The target was ArsC, a bacterial arsenate reductase, with this sequence: MARRRVLFVCVENSNRSQMAEAFARLHGGDAVEALSAGSRPSGRINPKAVRFMAERGIDLSTHASKSLDEVTGEFDAVITMGCGDDCPWVPARRREDWALPDPRDMDDDGYRAVRDGIEARVKALLASL

The starting design was a 63-residue minibinder: QRPLTLEEALESGNPADWYRYMREMRRRQRAAGLSKSTFRDENGFTVAELEEIFQRAFDRLYQ

The site was mostly loop, comprising the target's G84 to R93 stretch along with S39, R40, V71 and E74. A helix contributed L68 and D69, and a strand supplied R95. The binder met this surface with its second and third helices and the loop between them. Each round edited the best variant so far, called the working design. All structures and changes in binding described here came from computation, not from experiment.

The first round combined R23->P and R26->A in the binder's second helix. R23 had formed a salt bridge with target D69, while R26 had hydrogen-bonded to the backbone of target D85 and D86 and rested against D86. The pair ranked worse and was dropped. No reliable pose emerged. Proline may have distorted the helix, and neither replacement could make arginine's polar contacts, but the two effects could not be separated.

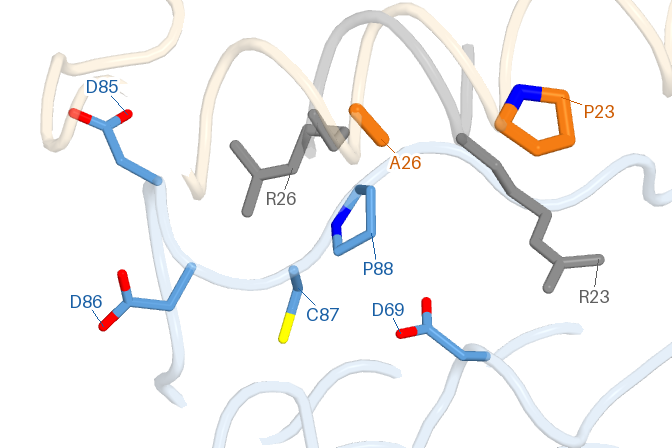
Binder edits R26->A and R23->P near target D69, D85 and D86, with old side chains in gray, new ones in orange and target residues in blue. Each close-up shows one of several predicted models, with close polar atoms joined by dashes; some don't hold up in repeat predictions, and the text doesn't count them.

Round two tried W18->V, at a second-helix tryptophan that lay against target W89. The predicted effect was strongly negative. The binder could not be placed with confidence, though a plausible reading is that valine was too small to replace the broad contact between two indole rings.

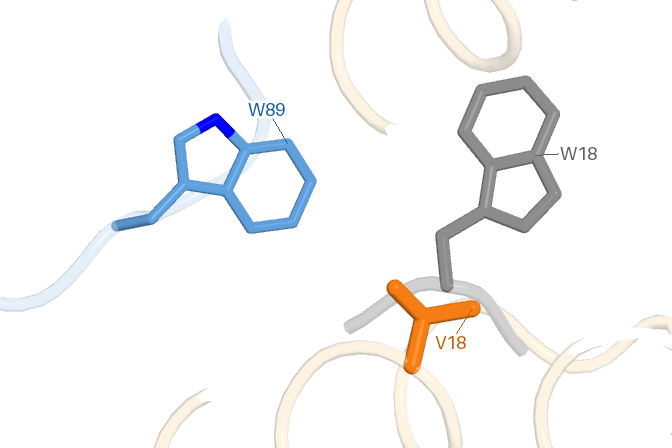
Binder edit W18->V beside target W89.

In the binder's loop, round three made K36->G. The lysine had leaned on target D85, bonded to it through its own backbone, and hydrogen-bonded to the backbone of target C87. This variant was inferior by the score. Its pose was uncertain; glycine probably gave up the side-chain contacts and may also have loosened the loop.

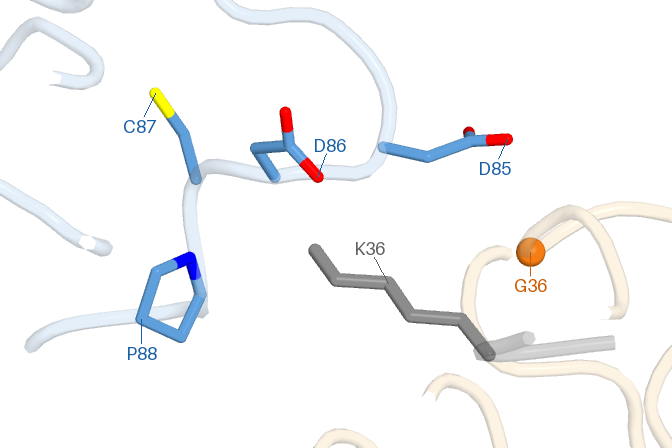
Binder edit K36->G with target D85, D86, C87 and P88.

Round four paired Y19->I in the second helix with Q55->R in the third. Y19 had hydrogen-bonded to the target backbone at L68 and V71 and covered V90 and P91, while Q55 had hydrogen-bonded to target W89 and R95. The variant ranked far worse and gave no dependable model. Isoleucine lacks tyrosine's reach and hydroxyl, and arginine might have been repelled by target R95, so either could have contributed.

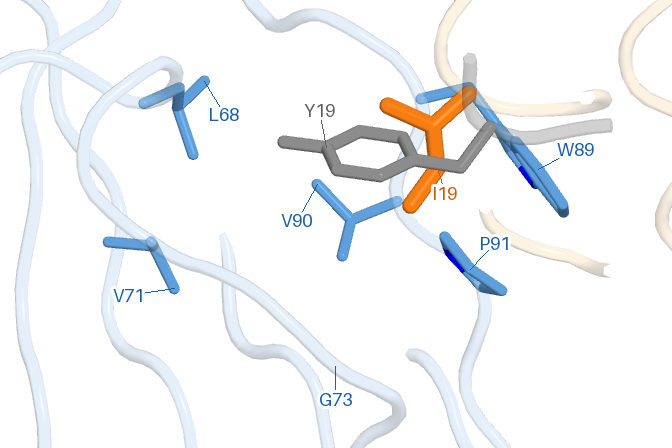
Binder edit Y19->I among target L68, V71, V90 and P91.

Round five changed only that glutamine, the partner of target W89 and R95, with Q55->Y. The predicted effect was negative, and the binding geometry was unresolved. A bulky ring may have been a poor substitute for a slim amide that can both donate and accept hydrogen bonds.

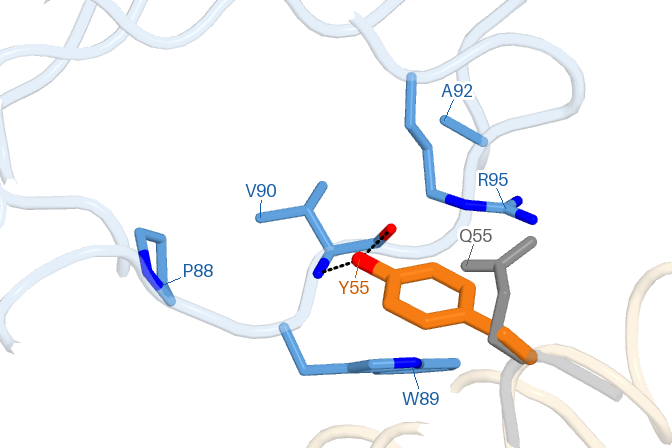
Binder edit Q55->Y near target W89, A92 and R95.

Y19->I returned in round six alongside K36->W, replacing both the tyrosine that touched target L68, V71, V90 and P91 and the lysine that met D85 and C87. Together they ranked worse, leaving the starting sequence as the working design. No trustworthy pose was obtained. Lost hydrogen bonds at either position were a possible cause.

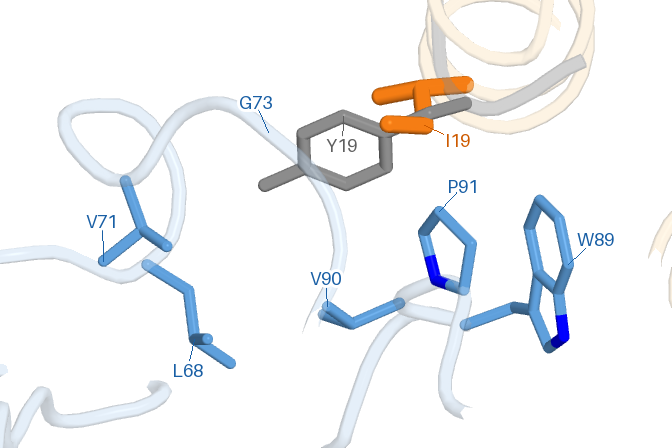
Binder edit Y19->I with target L68, V71 and W89 to P91.

Round seven made Y62->R near the end of the third helix, where tyrosine had hydrogen-bonded to target E74 and lain against R93. The variant ranked far better and became the working design. Arginine formed a salt bridge with E74 and kept the contact with R93. Pairing with the carboxylate apparently outweighed the cost of bringing two positive charges close together.

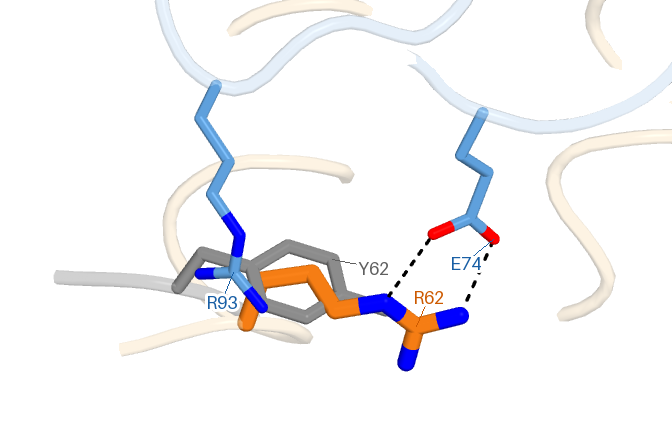
Binder edit Y62->R beside target E74 and R93.

With R62 in place, round eight reversed a charge through R26->E. The arginine had rested on target D86 and hydrogen-bonded to its backbone. By the score, the result was inferior. Glutamate instead contacted target P88 and the backbone of W89; binder Q29 gained a hydrogen bond to the target's D85 backbone, and binder Y19 lost contact with W89. An acid was probably unwelcome so near the target's two aspartates.

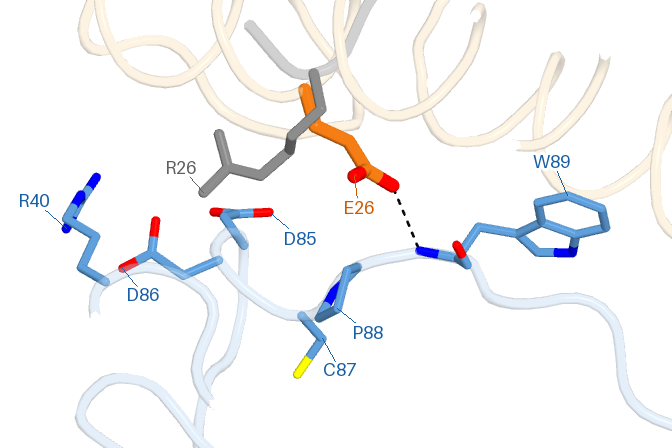
Binder edit R26->E near target D85, D86, P88 and W89.

Round nine joined S35->H in the loop to F54->Y in the third helix. The serine had only grazed target D85, whereas the phenylalanine had sat against W89. The predicted effect was strongly negative, with no convincing pose. A hydroxyl may have fitted badly beside W89, or histidine may have crowded the loop, but neither edit was tested alone.

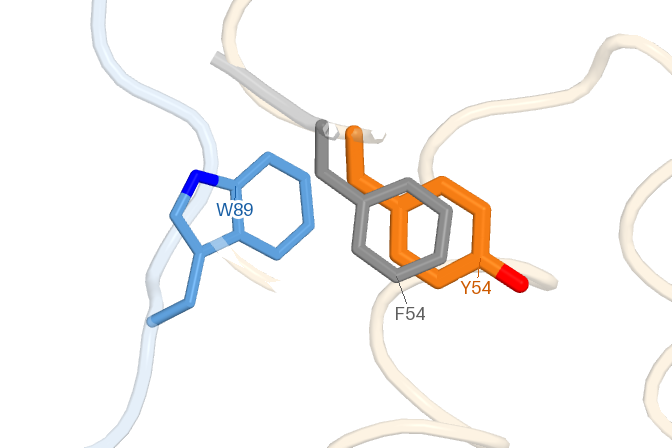
Binder edit F54->Y beside target W89.

P15->D and R30->V, both in the second helix, made up round ten. The proline had touched target P91, and the arginine had stood close to the like charge of target R40. This variant ranked far worse. Its placement was too uncertain to interpret. Any relief of repulsion was presumably outweighed, perhaps by putting an acid at a nonpolar contact or by losing the long arginine.

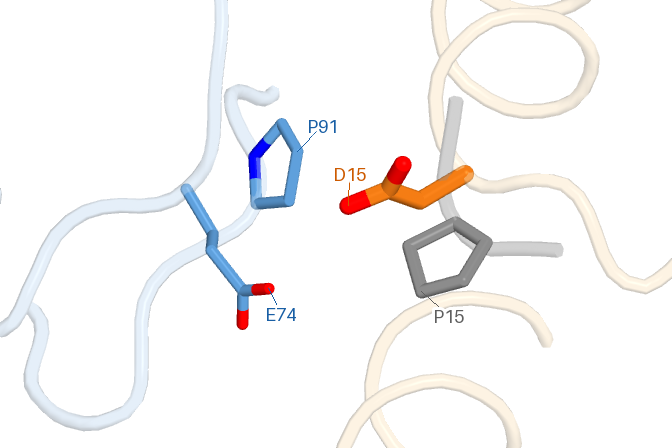
Binder edit P15->D near target E74 and P91.

Round eleven tested F58->W at a third-helix ring nestled among target E74, P91, A92 and R93. It proved far inferior by the score, and the complex could not be modelled reliably. The larger indole may simply not have fitted the space that held a phenyl ring.

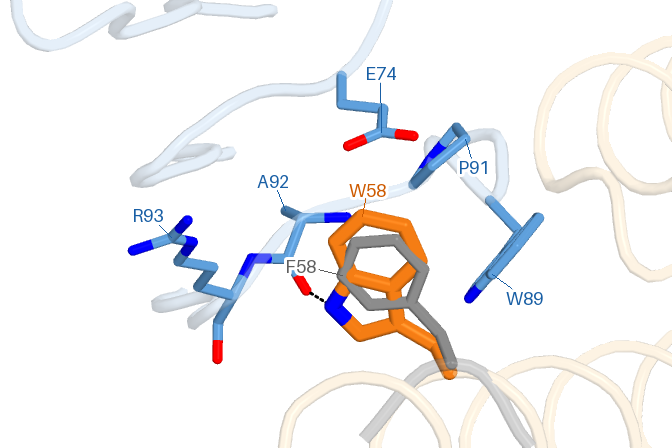
Binder edit F58->W among target E74, P91, A92 and R93.

In round twelve, K36->E replaced the loop lysine that lay along target D85 and hydrogen-bonded to the C87 backbone. The predicted effect was strongly negative. No clear pose resulted, but glutamate would face an aspartate and could not donate lysine's hydrogen bond. Together with the glycine result, this suggested that the lysine side chain itself mattered.

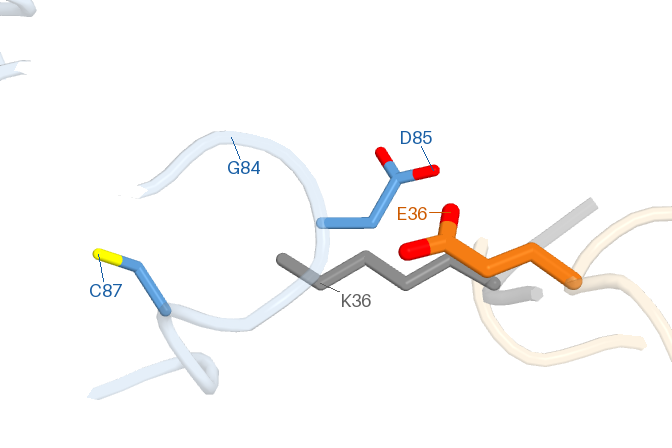
Binder edit K36->E with target G84, D85 and C87.

Round thirteen combined Q29->K in the second helix with the reversion R62->Y. Q29 had made only glancing contact with target D85, while R62 had paired with E74 and lain against R93. The combination ranked better, and both edits were carried forward. K29 formed salt bridges with target D85 and D86, and Y62 resumed its hydrogen bond to E74. Binder R30 gained a hydrogen bond to the target's S39 backbone, while binder R26 stopped packing against D86. The new salt bridges were the likely benefit, since this variant differed from the start only at position 29.

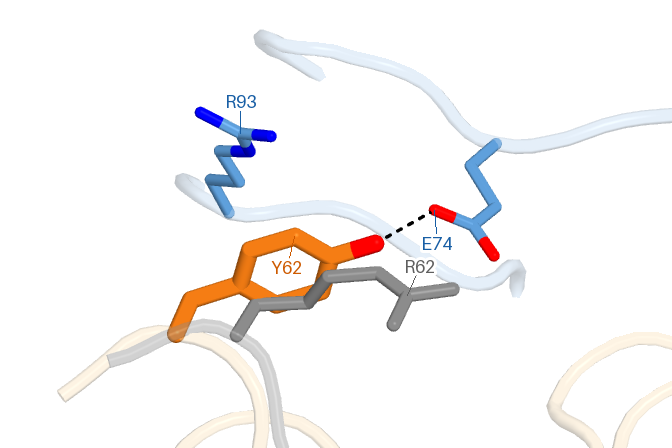
Binder edit R62->Y beside target E74 and R93.

Round fourteen made Y19->V. In the working design, this tyrosine hydrogen-bonded to the backbone of target L68 and spread across W89, V90 and P91. The edit ranked worse. Valine still touched W89 and P91 but reached neither L68 nor V90. Elsewhere, binder R30 gained a salt bridge to target D86, and binder P15 lost contact with E74. Tyrosine's length and hydroxyl seemed to matter, consistent with the isoleucine variants.

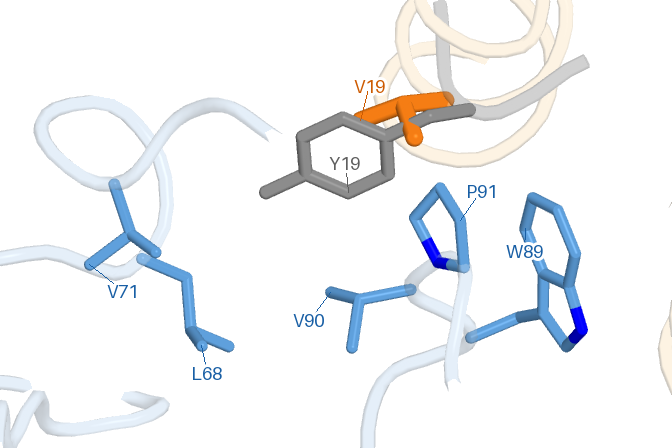
Binder edit Y19->V among target L68, W89, V90 and P91.

Round fifteen applied Y62->R with K29 present, again replacing a tyrosine that hydrogen-bonded to target E74 and touched R93. The result was superior by the score and became the working design. R62 restored the E74 salt bridge, stayed against R93 and bonded to it through its own backbone, while binder R30 settled against target D86. Arginine had now outranked tyrosine in two backgrounds, probably through the same charge pairing.

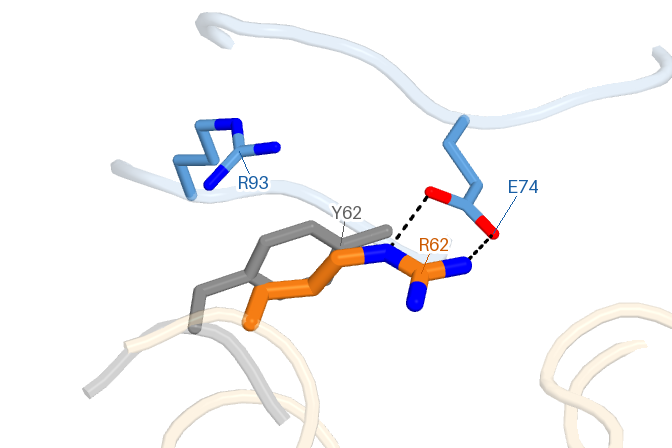
Binder edit Y62->R with target E74 and R93.

Y19->V and K36->R came together in round sixteen. The tyrosine had contacted target L68 and W89 to P91, and the lysine had contacted D85 and C87. Their joint predicted effect was negative. Valine again missed L68 and V90, and arginine held D85 but lacked the C87 hydrogen bond. Binder R30 also lost its packing with target D86, as did F58 with R93. Because valine alone had already ranked worse, the arginine's share remained unclear.

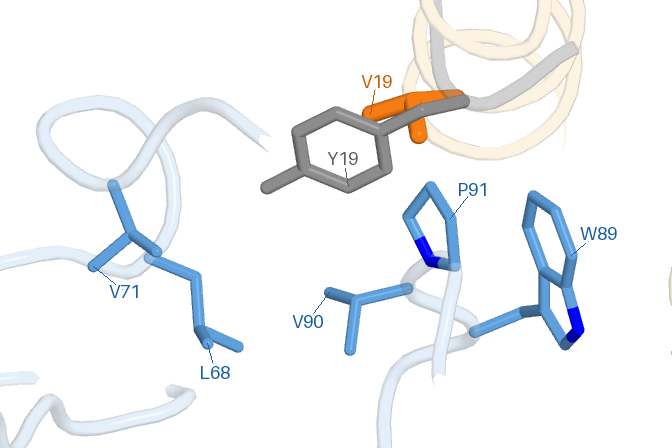
Binder edit Y19->V near target L68, V71 and W89 to P91.

Round seventeen introduced F58->H at the ring surrounded by target E74, P91, A92 and R93. It ranked far worse. Histidine hydrogen-bonded to E74 and still touched P91 and A92, but left R93, and binder R26 lost its bonds to the target backbone at S39 and D86. Given the tryptophan result, this position appeared to need both the size and the nonpolar character of phenylalanine.

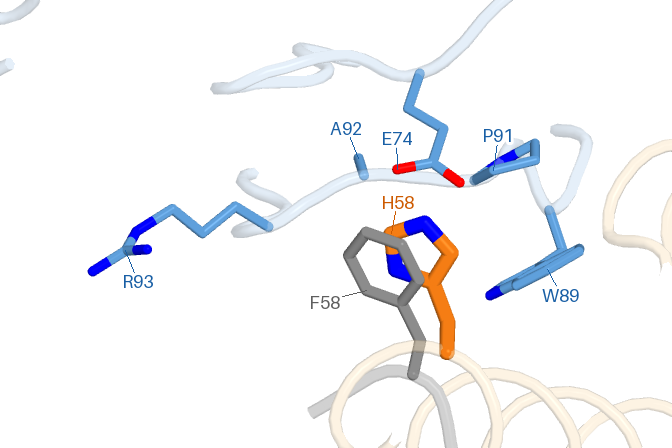
Binder edit F58->H among target E74, P91, A92 and R93.

Round eighteen tried K29->L at the lysine bridging target D85 and D86. The variant was inferior by the score. Leucine merely brushed D85, binder R26 lost its bonds to the target's S39 and D86 backbone, and binder R30 came away from D86. As leucine and glutamine both ranked below lysine, positive charge was the likely requirement here.

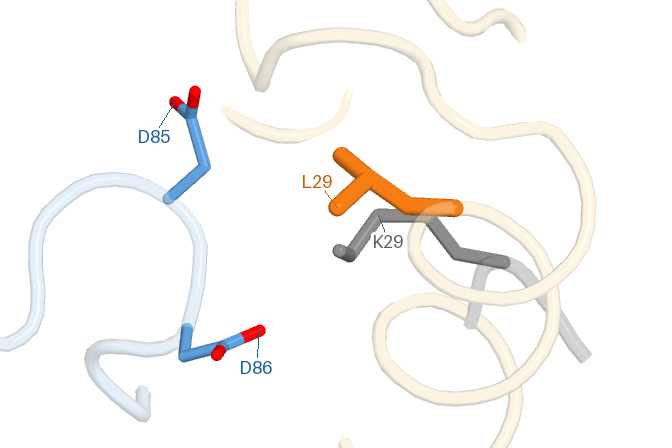
Binder edit K29->L beside target D85 and D86.

The best design overall came from round fifteen and carried Q29->K and Y62->R. It ranked far better than the start, and its interface was predicted with confidence. Its sequence was: QRPLTLEEALESGNPADWYRYMREMRRRKRAAGLSKSTFRDENGFTVAELEEIFQRAFDRLRQ

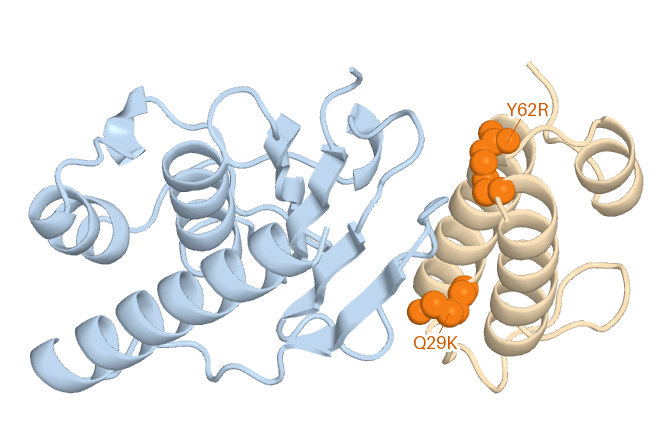
The whole final complex, with the target in pale blue, the binder in pale orange and the changed side chains, K29 and R62, as orange spheres.

The predictions favored a closely fitted, largely aromatic center with positive charges on either side. Binder W18, Y19, M22, E51 and F54 gathered around target W89, while P15, Y19 and F58 covered target P91. Single edits supported a large aromatic at binder position 18, tyrosine at 19 to reach the target backbone, phenylalanine at 58, and glutamine at 55 for hydrogen bonds to target W89 and R95. The evidence for binder P15, R23, R30 and F54 came only from paired edits, and M22 and E51 were never varied.

Around that center, the predictions favored basic side chains facing the target's acids: lysine at 29 for D85 and D86, arginine at 62 for E74, and the retained R26 and K36 for hydrogen bonds to the loop backbone. They argued against acids at 26 or 36, small branched residues at 18 or 19, glycine at 36, an uncharged residue at 29, and either a larger or a more polar ring at 58.